Nanobody mutations against Ubiquitin-related modifier 1

The target is Ubiquitin-related modifier 1: MGIKVKVEFLGGLDVISNGVREHKCEVPLEEGEATMIDLIKYITATIISDPKDVPVFIEEGTVRPGILVLINDTDWELEGMEDYVVESGDVLTFTSTLHGG

The starting nanobody, numbered sequentially along its chain: QVQLVESGGGMVQPGGSLRLSCAASGFTFFFYDMSWVRRAPGKGPEWVSYINSIGTRTIYADSVKGRFTISRDNAKNTLYLQMNSLKPEDTALYYCARNSKDDRDGLDYWGQGTQVTVSS

Here is the predicted structure of the unmutated complex.
């Protein structure tokens, strides 16, 4: 049983999921809750199928610095970042802010 | 309940190779960093190797660097230790261990261990 959320990839980041921008996810609970870092691990383990795409999303065990993370349209920095406890119905948005040109 | 079950140990001559496996169940494997620890006869536990939850970072004790390779398959809930160029001093009971989510708390669950014996 898990927490049901929606994950969105914007800014071209959907390349890590074969171009699929929205994902309905059920994040496993450990000890009754799941945190944002648990969701990041979930994405890496279940959505990213090609190991070569992991560095597009992950750096130093968490999202790459060039990725903006929104929790229900609010910058995750205001919600506790990796420590935010995910709630049912949350919309988690990851968007690349790096521009090649 | 958390279970860690090691396998793949055995007797091998110096210079030989073995691959250890650890089957994990009762918890969400990809949420956790994992380690291998060994206990040689008459000695205390010695940390051998570490791999982070997503498999992108590995660390080895100096005594095994270049000879051992830790890996994991999160789809199969399995941790591995490839051991090459084995030496008599590698003889030990090898444990699969789960790292606590809090780095300060160390290893919170251990398997029963699998015996590795390196002798002529």
């Amino acid at each position: 049983m898990g927490i049901k959320v929606k994950v969105e990839f914007l800014g071209g980041l959907d390349v890590i999921s074969n171009g699929v921008r929205e994902h309905k996810c059920e994040v496993p609970l450990e000890e009754g809750e799941a945190t944002m870092i648990d969701l990041i691990k979930y994405i890496t383990a279940t959505i990213i199928s090609d190991p070569k795409d992991v560095p597009v999303f992950i750096e130093e065990g968490t999202v790459r610095p060039g990725i903006l993370v929104l929790i229900n349209d609010t910058d995750w920095e205001l919600e506790g970042m990796e420590d935010y406890v995910v709630e049912s119905g949350d919309v988690l948005t990851f968007t690349s802010t790096l521009h090649g040109g | 309940q958390v279970q860690l079950v090691e396998s793949g140990g055995g007797m091998v001559q110096p210079g030989g190779s073995l691959r250890l496996s650890c089957a994990a169940s009762g918890f969400t494997f990809f949420f956790y960093d994992m380690s291998w620890v060994r206990r040689a006869p008459g000695k205390g536990p010695e940390w051998v190797s570490y791999i982070n939850s997503i498999g992108t970072r590995t660390i080895y004790a100096d005594s095994v660097k270049g000879r051992f390779t830790i890996s994991r398959d999160n789809a199969k809930n399995t941790l591995y230790l490839q051991m090459n160029s084995l030496k008599p001093e590698d003889t030990a009971l090898y444990y699969c261990a789960r790292n606590s989510k809090d780095d300060r708390d160390g290893l919170d669950y251990w398997g029963q261990g699998t015996q590795v014996t390196v002798s002529s």

All structures and binding effects described here are predicted by computation, not measured in a laboratory.

1. What does K101F do, given that K101 in the binder's CDR3 forms a salt bridge with target D38? Computed binding goes down, so the starting nanobody remains the parent, the best design so far and the basis of the next mutant. No reliable bound pose emerges with F101. The likely cost is the lost charge pair, since a phenyl ring cannot balance an aspartate's negative charge.

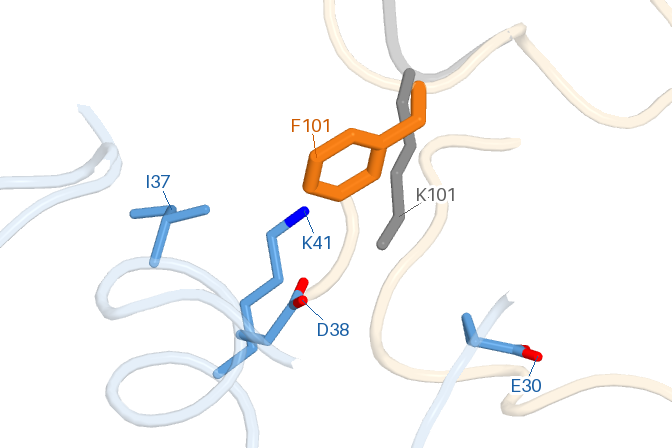
K101F is laid onto the parent's pose, with the old side chain in gray, the new one in orange and target E30, I37, D38 and K41 in blue. In every panel, a dashed line is a polar contact in that particular model; the text goes by what most predictions agree on, which may be fewer bonds.

2. How does R57Q fare, at a CDR2 position where the arginine has no lasting contact with the target? Predicted affinity is essentially unchanged, and the parent stays. The glutamine makes no steady contact either, which suggests that the positive charge here contributes little.

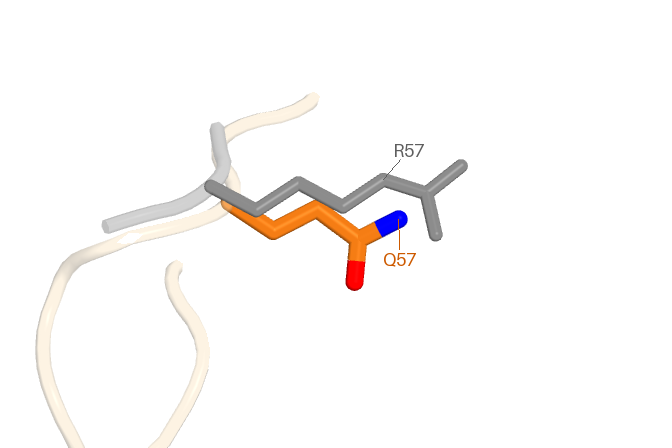
R57Q is shown with no target residue close enough to draw.

3. What happens with G106L, which adds a side chain to a CDR3 glycine that does not consistently touch the target? Computed binding holds about level, and the mutation is not kept. The leucine also finds no regular partner, and a hydrophobic group presumably adds little unless it has a surface to cover.

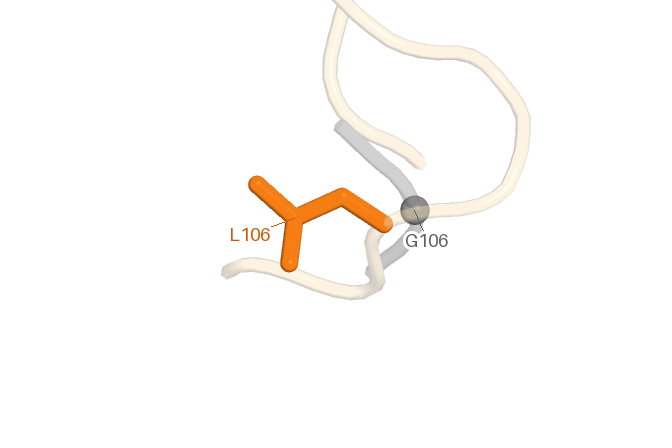
G106L appears in close-up, with no target residue near enough to include.

4. What comes of F31N+Y32K in CDR1? In the parent, F31 lies against target P28, E30, D38 and K41, with a backbone hydrogen bond to K41, while binder Y32 rests on target E30. The pair is expected to reduce affinity greatly and is dropped. The mutant cannot be placed on the target with confidence. Losing the broad aromatic surfaces is a plausible cause, though the share of each mutation is unknown.

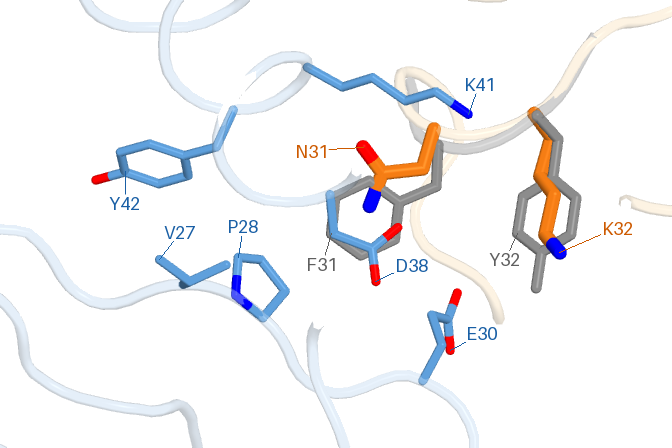
F31N+Y32K is overlaid on the parent's pose beside target V27, P28, E30, D38, K41 and Y42.

5. How do the hydrophobic swaps F27V+I54L play out? Binder F27 in CDR1 only grazes target E30, whereas I54 in CDR2 sits against target K41, T44 and I58. Computed binding falls, and the parent is retained. The new pose is uncertain. Valine might support the CDR1 loop less well, or leucine's different branching might fit the target less closely, but this mutant cannot separate those possibilities.

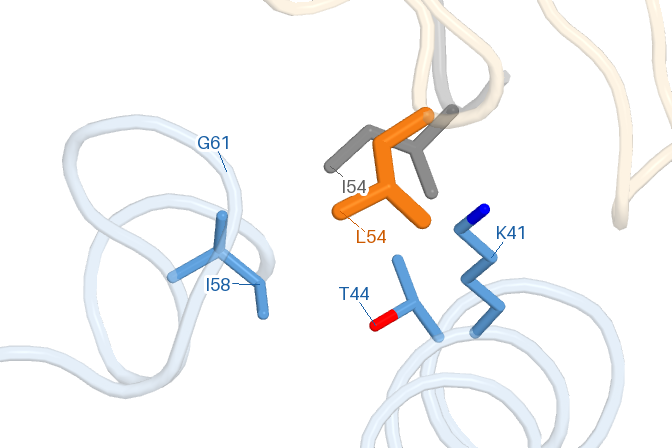
The I54L mutation is shown with target K41, T44, I58 and G61.

6. What about F30L+S53N, where F30 in CDR1 covers K41, Y42, A45 and T46 on a target helix and S53 in CDR2 touches target K41? A large loss of affinity is predicted, so neither mutation is kept. No dependable pose is found. Leucine may cover the helix less fully than the ring does, and asparagine may crowd the target lysine; either or both could be responsible.

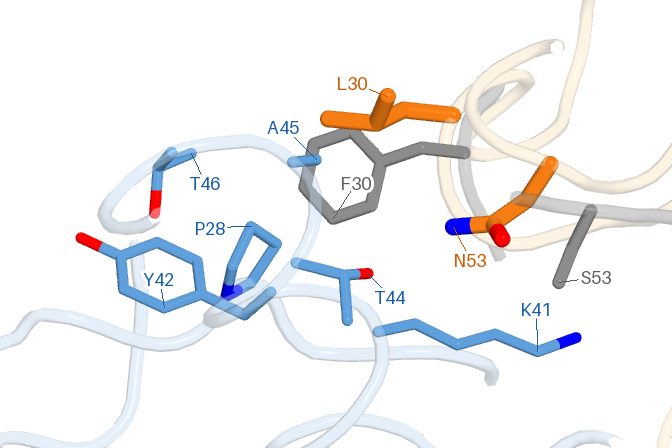
F30L+S53N is shown among target P28, K41, Y42, T44, A45 and T46.

7. Which way does Y32I+I54T go, when the parent's Y32 leans on target E30 and its I54 meets target K41, T44 and I58? Computed binding goes down sharply, leaving the parent in place. The mutant's contacts cannot be assigned reliably. Both side chains shrink, and threonine brings a polar hydroxyl to a previously nonpolar position, so poorer packing in either loop is a reasonable guess.

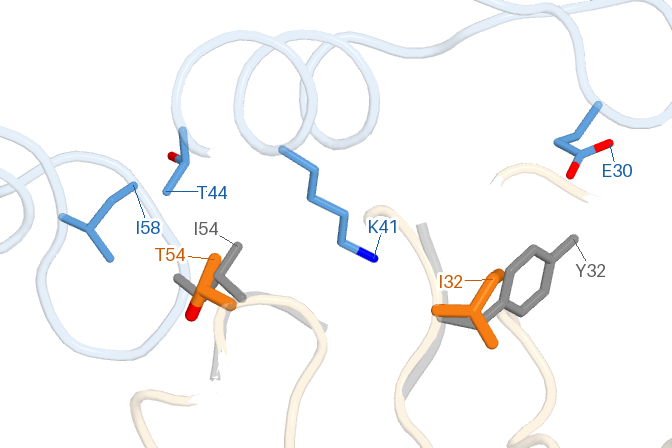
Y32I+I54T is placed on the parent's pose near target E30, K41, T44 and I58.

8. What follows from T28L+F31L in CDR1? Binder T28 nestles against target P28 and E30 and hydrogen bonds to E30 through both backbone and side chain, while binder F31 spans target P28, E30, D38 and K41. This mutant is expected to reduce affinity and is set aside. Its bound arrangement is unclear. Leucine offers neither threonine's hydroxyl nor phenylalanine's flat face, and either absence could matter.

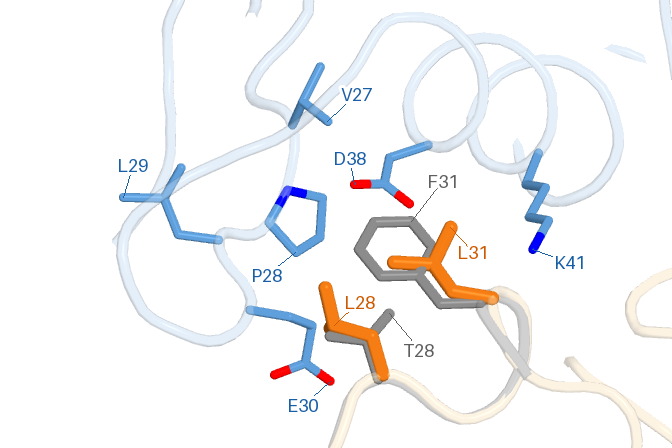
T28L+F31L is superimposed on the parent's pose with target V27, P28, L29, E30, D38 and K41.

9. What is the effect of T28E+F30W, which changes the binder's threonine at target P28 and E30 along with its ring on target K41, Y42, A45 and T46? Predicted affinity drops steeply, and the parent stands. With no trustworthy pose, the explanation is tentative: the new glutamate may repel target E30, and tryptophan may be too large for the site on the helix.

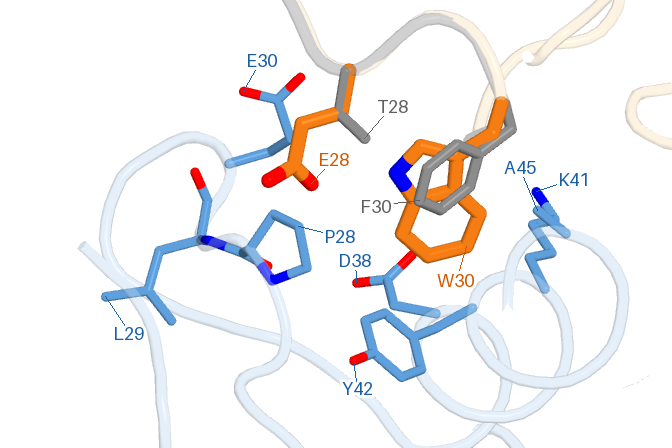
F30W and T28E are laid onto the parent's pose near target P28, E30, K41, Y42 and A45.

10. How does Y32M+K101I compare with the parent, whose Y32 contacts target E30 and whose K101 pairs with target D38? Computed binding is far lower, and both mutations are discarded. The mutant has no well-defined pose. As in mutant 1, a hydrophobic residue at binder position 101 cannot form the salt bridge, and losing the tyrosine may add to that cost.

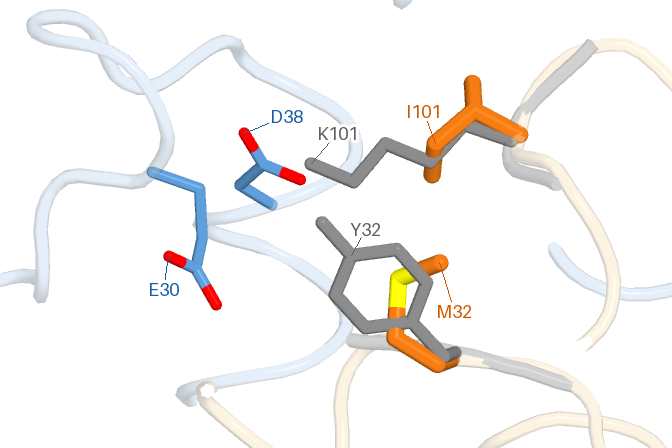
Y32M+K101I is overlaid on the parent's pose next to target E30 and D38.

11. What does I54M+R57Q bring to CDR2, where I54 touches target K41, T44 and I58 and binder R57 has no steady partner? The pair is expected to enhance affinity, and this mutant becomes the parent. M54 keeps target K41 and I58, gives up T44 and reaches I40 and G61, while binder Q57 still makes no lasting contact. Because R57Q alone changes little in mutant 2, methionine is the likely contributor, its longer, flexible chain extending toward the hydrophobic target I40.

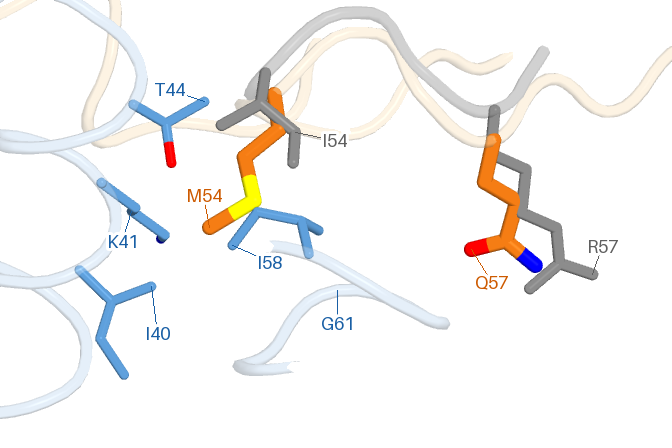
I54M+R57Q is shown with target I40, K41, T44, I58 and G61.

12. What if T28R replaces the binder threonine that touches target P28 and hydrogen bonds to the acidic E30? Computed binding goes down by a wide margin, so T28 stays. The arginine mutant yields no convincing pose. Opposite charges can attract, but this long side chain probably cannot reproduce the short-range fit of threonine against the target.

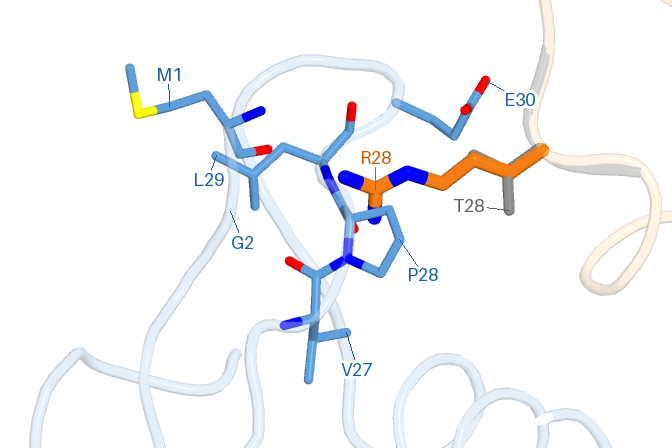
T28R is placed on the parent's pose among target M1, G2, V27, P28, L29 and E30.

13. How does T28S behave, keeping the hydroxyl but removing the methyl group of the binder residue beside target P28 and E30? It is expected to reduce affinity substantially and is not carried forward. The pose is uncertain here too. A hydroxyl alone is apparently insufficient: threonine's methyl may supply packing, or help hold the hydroxyl and backbone in position for hydrogen bonding.

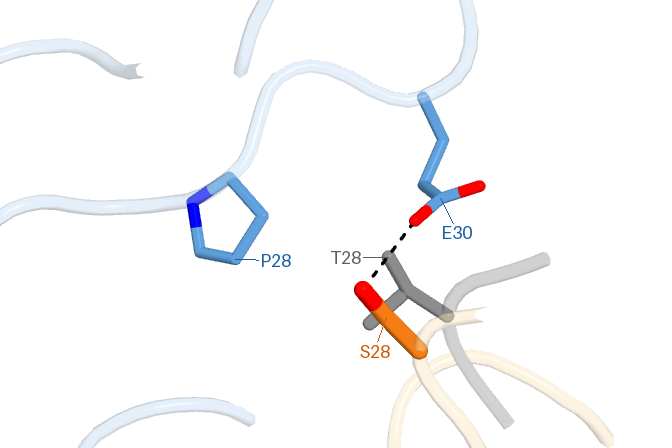
T28S is shown beside target P28 and E30.

14. And what of T28F, which puts an aromatic ring where the binder's threonine meets target P28 and E30? Predicted binding is much weaker, and the parent keeps its threonine. No secure placement is found for the mutant. Rings often stack well on proline, but this one adds bulk and cannot hydrogen bond to the glutamate, so it probably suits neither the space nor the chemistry.

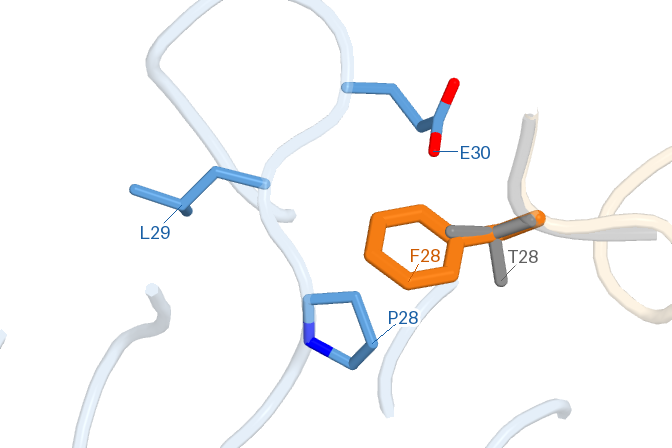
T28F is superimposed on the parent's pose with target P28, L29 and E30.

15. Where does F31L+M54L lead? The parent's F31 contacts target P28, E30, D38 and K41, and its M54 contacts target I40, K41, I58 and G61. Computed binding declines, and the parent is unchanged. Binder L31 loses target P28 but keeps the other contacts, including the backbone hydrogen bond to K41. Binder L54 trades target I40 and G61 for T44, and binder S53 gains a hydrogen bond to target K41. Reduced reach at one or both mutated positions seems to outweigh that new bond.

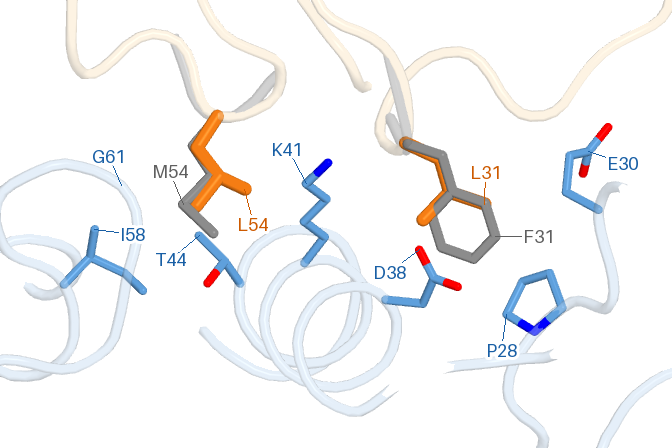
F31L+M54L is shown with target P28, E30, D38, K41, T44, I58 and G61.

16. What does M54F do at the CDR2 position where methionine lies against target I40, K41, I58 and G61? Computed binding goes up, making this mutant the new parent. F54 holds all of those contacts and recovers target T44. The broad, rigid ring appears to combine the surfaces that isoleucine and methionine each cover in part, including perhaps the nonpolar stem of target K41.

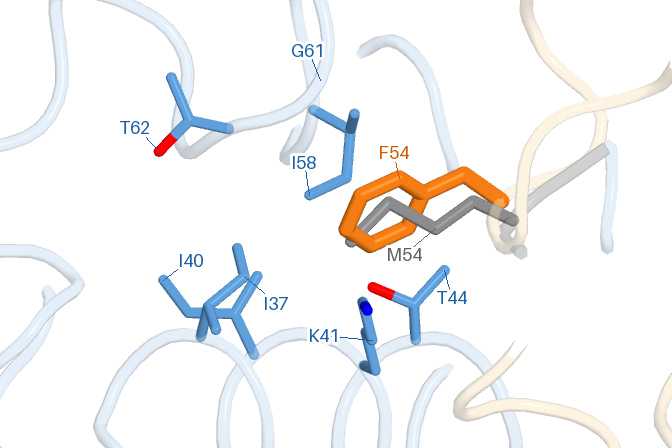
M54F is shown amid target I37, I40, K41, T44, I58, G61 and T62.

17. How does N52D turn out, adding a negative charge at a CDR2 asparagine with no persistent target contact? It is expected to enhance affinity and is carried forward. D52 only brushes target G61, while binder Q57 now settles against target E60. The aspartate may shift the loop or favor the nearby positive charge of target K41, but the contacts alone do not clearly explain the gain.

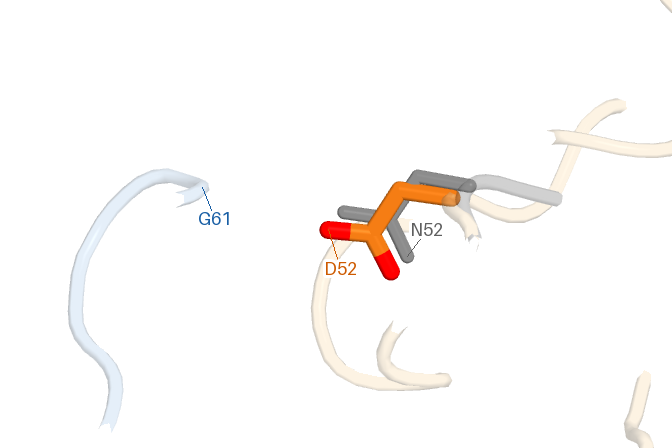
N52D is shown next to target G61.

The best design overall is mutant 17, which carries N52D+I54F+R57Q relative to the starting nanobody and is predicted to bind far more strongly, with a confidently modelled interface.

Its sequence is: QVQLVESGGGMVQPGGSLRLSCAASGFTFFFYDMSWVRRAPGKGPEWVSYIDSFGTQTIYADSVKGRFTISRDNAKNTLYLQMNSLKPEDTALYYCARNSKDDRDGLDYWGQGTQVTVSS

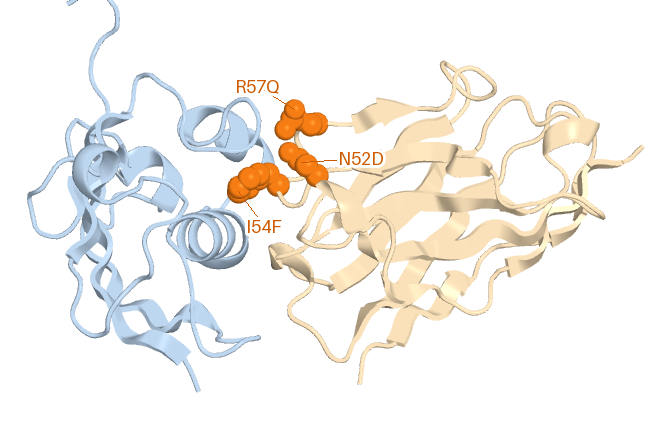
The whole final complex is shown with the target in pale blue, the binder in pale orange and the side chains changed by N52D+I54F+R57Q as orange spheres.

The predictions favor a binder that surrounds target K41 with aromatic side chains and gives the nearby acidic residues polar partners. In CDR1, that means F30 on the target helix, F31 between target P28 and K41, and Y32, which in the final model also hydrogen bonds to target E30. These rings are only ever changed alongside other mutations, so their individual importance is less certain. The case for binder T28 is more direct, since serine, arginine and phenylalanine each lower computed binding sharply on their own.

In CDR2, the predictions favor a large hydrophobic residue at position 54, with phenylalanine the best of those tried against target I40, K41, T44, I58 and G61. Around it in the binder sit a small S53, an aspartate at 52, and Q57, which touches target E60. In CDR3, they favor a positive K101 facing target D38. The changes to avoid are replacing T28, exchanging the CDR1 rings at the interface for smaller or nonaromatic side chains, and making position 101 hydrophobic.